The target was an endopeptidase from Yersiniaceae.

Target sequence: MIKPYLSRCVQIALLCLAGASVVGCKNAPVQKRIVPEKTAEVQAPSPEEQRKQREAERLQQCQKELDALRTINAEQYQQNKRAFDALMSGASQYAGLRTQVNSDTQDTVDALYRYKVNRLCAEVNQAVLAGLAARGEQIK

Starting nanobody: QLQLVESGGGLVQAGGSMRLSCAASGSSSNYVMGWHRQAPGKQRELVAAILGGTAFYDDSVKGRFTISRDNTKNTVYLQMNSLKVEDTAVYYCARFAAGLISFEYWGQGTQVTVSS

In silico complex, binder last:
Amino acid sequence: MIKPYLSRCVQIALLCLAGASVVGCKNAPVQKRIVPEKTAEVQAPSPEEQRKQREAERLQQCQKELDALRTINAEQYQQNKRAFDALMSGASQYAGLRTQVNSDTQDTVDALYRYKVNRLCAEVNQAVLAGLAARGEQIK
Amino acid sequence: QLQLVESGGGLVQAGGSMRLSCAASGSSSNYVMGWHRQAPGKQRELVAAILGGTAFYDDSVKGRFTISRDNTKNTVYLQMNSLKVEDTAVYYCARFAAGLISFEYWGQGTQVTVSS
């Protein structure tokens, strides 16, 4: 007797999908089993490491735009290069003192330097955009 | 974990030249890399730093020292020319985070001694 194999395979497949999707995987079982499973074997970069990498990439892009500004607007290049130099000097001095201040002060001054870097890079980007826009208008 | 290993230090006569190297065990190409020095009884001070192709120098070494980077070797160099006795110090390689904020990775240092 050949069983209606096709009909039962279809039902089994549907039941497997329904069971896999509904039977208590996500609705019933108290459901809240997404607590951070910090398996020691997870080797993905931590959120802090990911943030550092994004900051590094933004700063590298900023340096490339600063270098391009040398050709686009030499006066703006010099102003922003001096600002970069001053920022590097201040950051190095803070790095030498950082271990001598408490953690709340470290967090505050760290955030200040992130802001200083981001603002300087925004100014560089604006100078590049303004210089390129001016050239486009001159081309007519 | 990033490790930084300095080399190239030693004894040199005033007016001489020396090249320091800093080999990094991990990615450093997107970061500010720098050389600091610490003379006996002094605070550690920035000597030079490099980001991409852009270099920064302390005024005391401008024109005498050159920082450069070879990304294929993951190595940063400090070429020191016209050395003076006051350049005598332990020289440290460091990587700064992009915000110059959280933590630096430092090498163990290499001694540079300039004799008169």

All structures and binding changes described here were computed, not measured.

The first mutant paired V32L in CDR1 with I101P in CDR3, and the predicted outcome was a large loss of binding. Binder I101 had rested against target D110, while V32 grazed target L59 and M88. The mutant could not be placed reliably, so distortion of CDR3 by proline remained a conjecture.

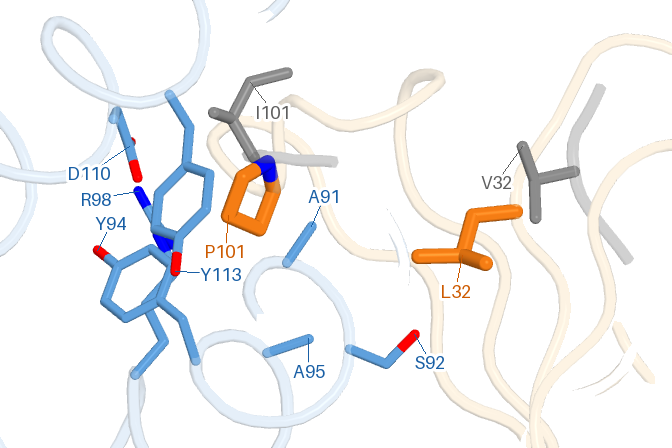
I101P and V32L, with old side chains gray, new ones orange, and target residues including S92 and D110 blue. The close-ups each come from a single predicted structure, whose polar contacts are dashed; the discussion ignores those that don't recur across predictions.

With F56R in CDR2 and A98V in CDR3, the modelled complex was far less stable. No dependable pose emerged, but binder F56 had covered target D85 and M88, and arginine may have been a poor substitute against the methionine.

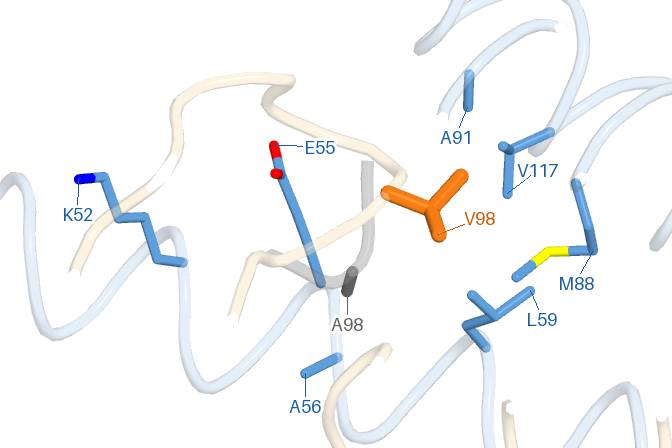
A98V beside target E55, A56 and L59.

The binder bearing A98W and F103D in CDR3 was predicted to engage less tightly than the incumbent, still the starting design. A98 had met target E55 and A56, whereas tryptophan spread across E55, R58, L59, R114, V117 and N118. The new aspartate only brushed target K52. These broader contacts did not explain the loss.

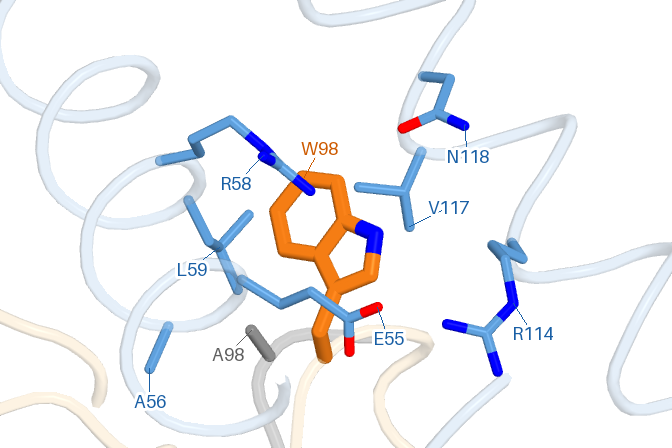
A98W among target E55, R58, R114 and V117.

The computed result of L51Q and G53H in CDR2 was a steep drop in binding. Binder L51 had leaned on target L59 and Q63, with G53 at the edge of Q63. Lost hydrophobic packing or crowding at the glycine was plausible, though no reliable structure was available to check.

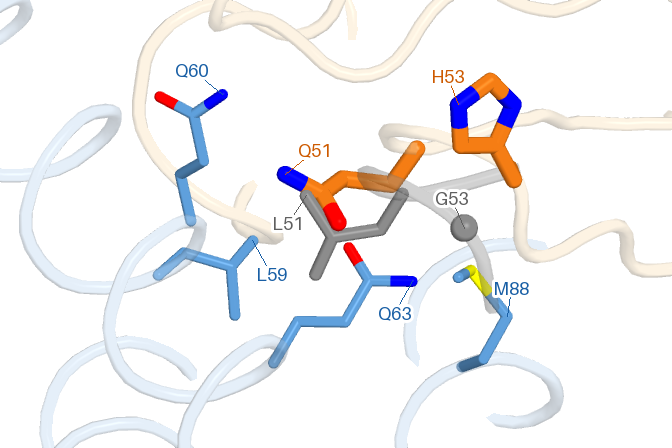
L51Q and G53H near target L59 and Q63.

Acquiring N30P, A49V, G53L and G99R across the three CDRs left the complex much less stable in the model. Binder N30 had hydrogen-bonded to target Q60 through an amide that proline lacks. The other replacements enlarged small residues lying close to the target and might have clashed, but the mutant's placement was uncertain.

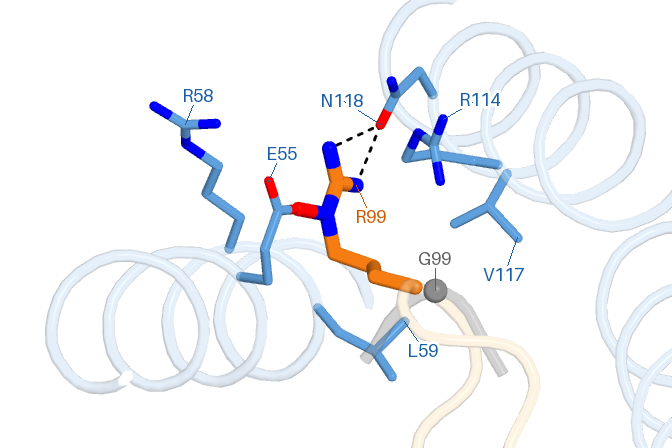
G99R near target E55, R114 and V117.

The mutant carrying Y31F in CDR1 and L100R in CDR3 was expected to bind far more tightly, and became the incumbent. Where Y31 had packed against target A56, phenylalanine also reached K52 and Q53, perhaps fitting their aliphatic portions better without the hydroxyl. R100 exchanged leucine's glancing contact with target A91 for a backbone hydrogen bond to target R98, despite their like charges. Binder F96 gained packing on target L59 and A91, while binder A98 left target E55 and A56. Neither replacement could be credited alone.

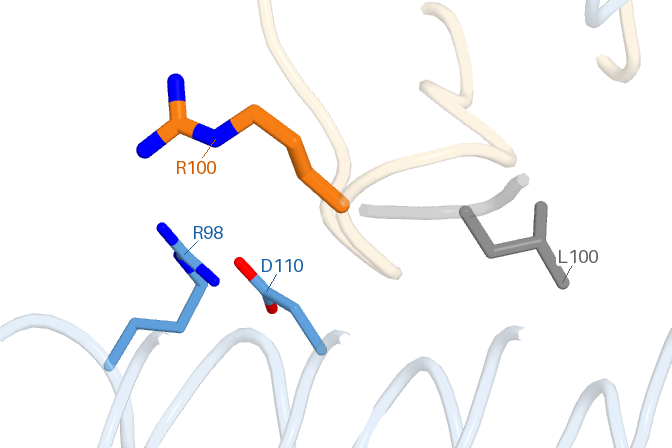
L100R near target R98 and D110, with the old binder laid onto the new pose.

The outcome of A97L, G99T, F103D and E104V, all in CDR3, was a predicted gain in binding, and all four joined the incumbent. L97 reached target E55 and A56, where alanine had made no lasting contact. T99 kept a backbone hydrogen bond to target R114, bonded to E55 and packed against R114 and V117, a mixed patch that plausibly suited threonine's hydroxyl and methyl. V104 gave up a salt bridge to target K52, while D103 settled against that lysine, near the like charge of target E48. The whole pose shifted too, which blurred individual contributions.

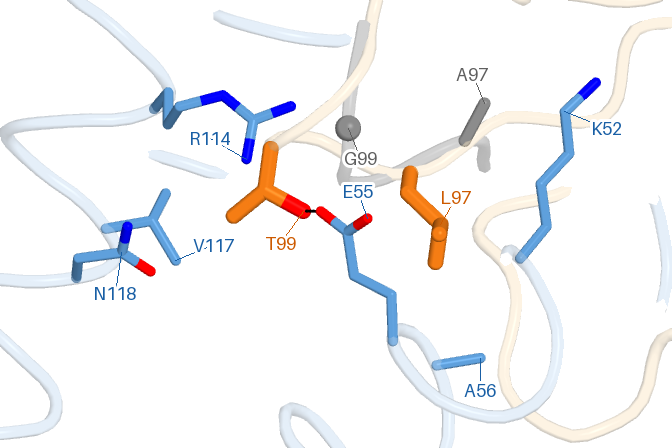
G99T and A97L with target E55, A56, R114 and V117.

With N30G, F56V, A98L and S102G, the complex was computed to be about as stable as before, so the incumbent stayed. G30 lost the hydrogen bond to target Q60, and V56 retained target M88 and S89 but not D85. Binder position 98 moved from target M88 to F84 and V117, hydrophobic partners for leucine that may have offset those losses. Binder position 102 remained peripheral.

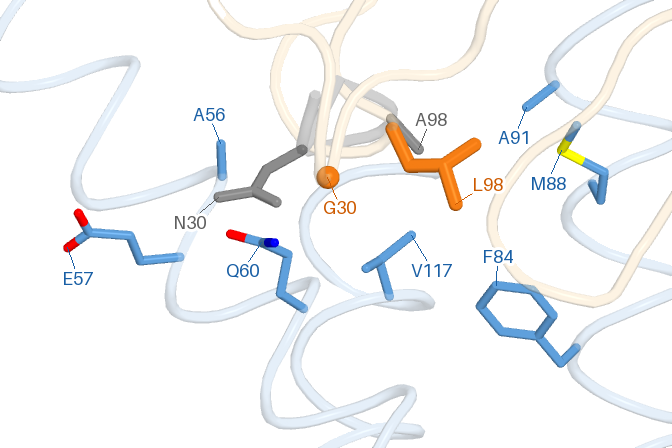
A98L and N30G with target Q60, F84 and V117.

The binder bearing F56S and I101W was predicted to hold the target far less tightly than the incumbent. Serine surrendered nearly all of the CDR2 ring's contact with target D85, M88 and S89. In CDR3, tryptophan kept isoleucine's target partners, A91, Y94, A95 and Y113, and added R98 and D110. Uncovering M88 seemed the likelier cause, although tryptophan's bulk could have contributed.

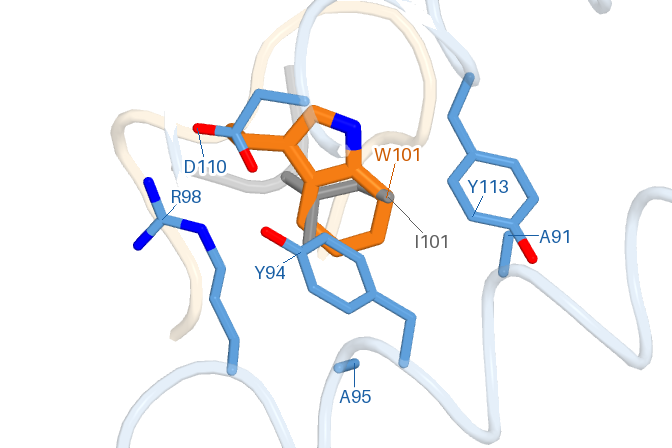
I101W against target Y94, R98, D110 and Y113.

F56H, L97F, R100L and Y105N together produced a large computed loss of binding. H56 hydrogen-bonded to target S89 but left D85 and M88. In CDR3, F97 kept only target A56, L100 forfeited the salt bridge that arginine by then made with target E55, and N105 lost tyrosine's hydrogen bond to target K52. The cost was probably shared between packing and polar contacts.

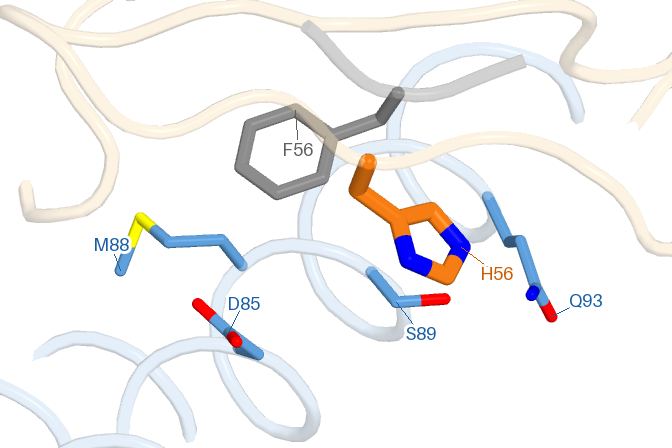
F56H beside target D85, M88 and S89.

Once the binder acquired S27V, L51R, T54S and S102G, the predicted complex was less stable. In CDR1, V27 lost a backbone hydrogen bond to target Q53. In CDR2, R51 hydrogen-bonded to target Q63 while keeping leucine's contacts with F84 and M88, and S54 bonded to target D85 as well as K81. These additions apparently could not cover the losses, which included the bond from framework H36 to the backbone of target S92.

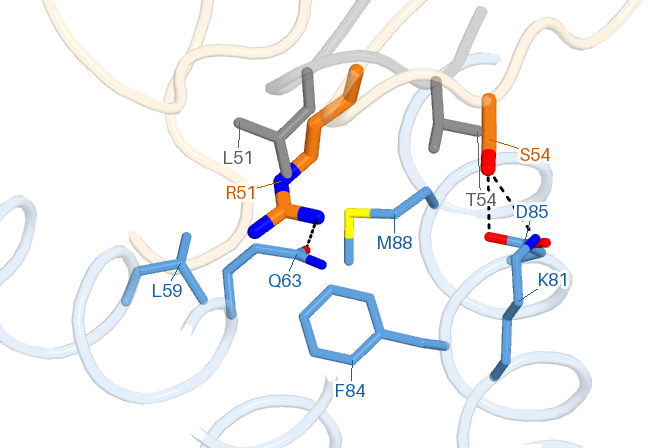
L51R and T54S with target Q63, K81, F84 and D85.

The mutant with R95Y and D103Y in CDR3 engaged far less tightly than the incumbent in the model. Y103 turned a like-charge pairing with target E48 into a hydrogen bond, but Y95 lost the salt bridge to target E49 and found no steady partner. Binder N30 and H36 also lost hydrogen bonds, suggesting that the bridge had helped position the nanobody.

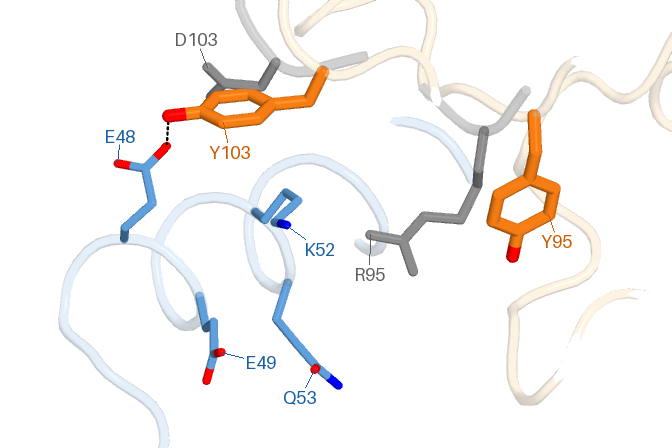
D103Y and R95Y near target E48, E49 and K52.

The predicted effect of S27D, F31P and V32T in CDR1, with Y105H in CDR3, was a loss of binding. Proline did not reproduce the ring's packing on target K52, Q53 and A56. D27 and H105 lost hydrogen bonds to target Q53 and K52 respectively, while T32 stayed marginal. Binder N30 also left target A56 and Q60, consistent with CDR1 loosening from that helix.

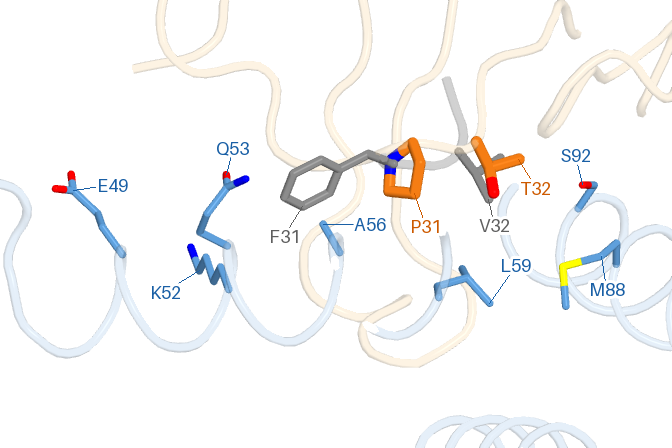
F31P and V32T with target K52, Q53, A56 and S92.

Given A98Y and D103W in CDR3, the complex was expected to be much less stable. A98 had sat against target M88, and D103 against target K52. Two large rings may have overfilled the interface, though no trustworthy pose showed this.

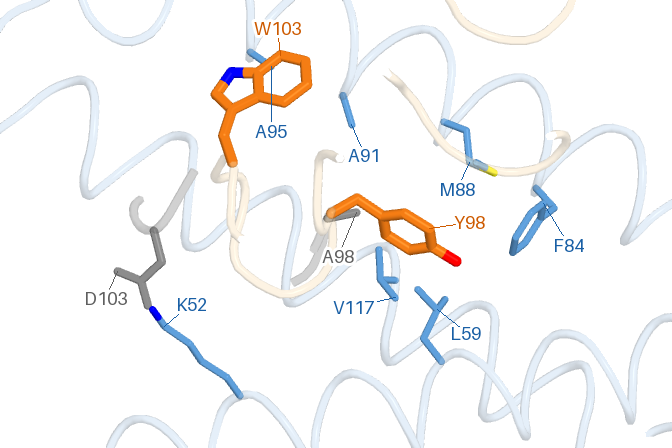
A98Y and D103W near target K52, F84 and M88.

The binder bearing N30G, F31Y, A98L and S102A was predicted to engage about as tightly as the incumbent, which was retained. G30 lost the bond to target Q60, Y31 kept only target A56, and A102 stayed peripheral. L98 again reached target F84 and V117, possibly compensating. Tyrosine's tolerated return cautioned against crediting the earlier gain to Y31F alone.

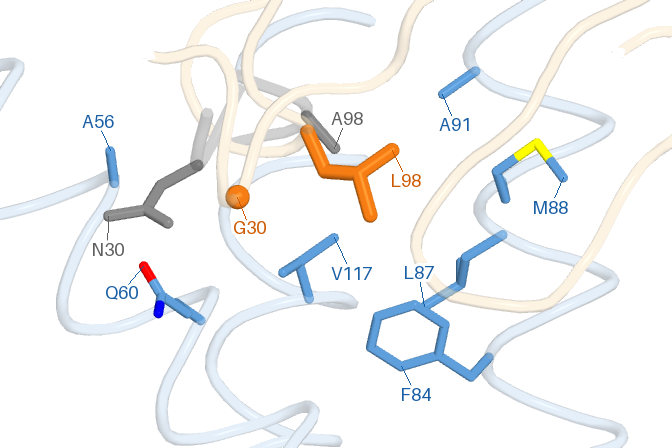
A98L and N30G with target A56, Q60, F84 and V117.

The best design carried Y31F, A97L, G99T, L100R, F103D and E104V, and its predicted binding was far stronger than that of the starting nanobody.

Final sequence: QLQLVESGGGLVQAGGSMRLSCAASGSSSNFVMGWHRQAPGKQRELVAAILGGTAFYDDSVKGRFTISRDNTKNTVYLQMNSLKVEDTAVYYCARFLATRISDVYWGQGTQVTVSS

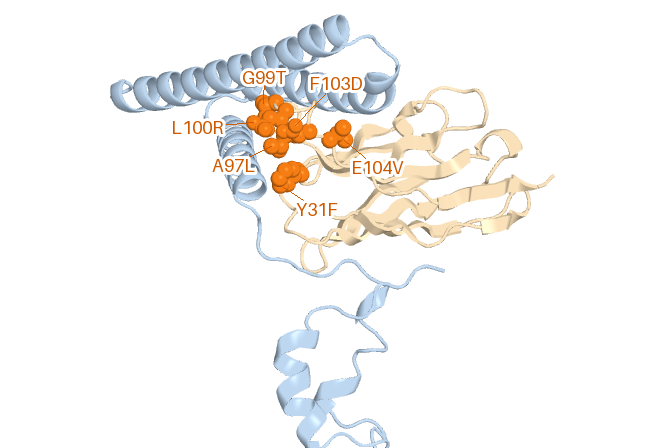
The whole final complex, with the target pale blue, the binder pale orange and side chains that differ from the start as orange spheres.

The predictions favored hydrophobic cover along the target helix from F84 to A95, supplied by binder L51, F56, F96, A98 and I101 with framework L46 and W106. Binder position 56 appeared to need a nonpolar side chain: valine was tolerated, whereas arginine, serine and histidine each accompanied large losses. Along the target helix from E49 to Q60, the favored design packed with F31 and L97, formed salt bridges through R95 and R100, and hydrogen-bonded through S27, N30, T99 and Y105. Binder N30 was dispensable alongside A98L, and position 102 accepted small residues.

The predictions disfavored mutants with aromatics at binder position 98, prolines at 30, 31 or 101, larger residues at G53, polar replacements for L51, or either CDR3 arginine removed. Because every mutant combined replacements, these preferences for single positions remained inferences.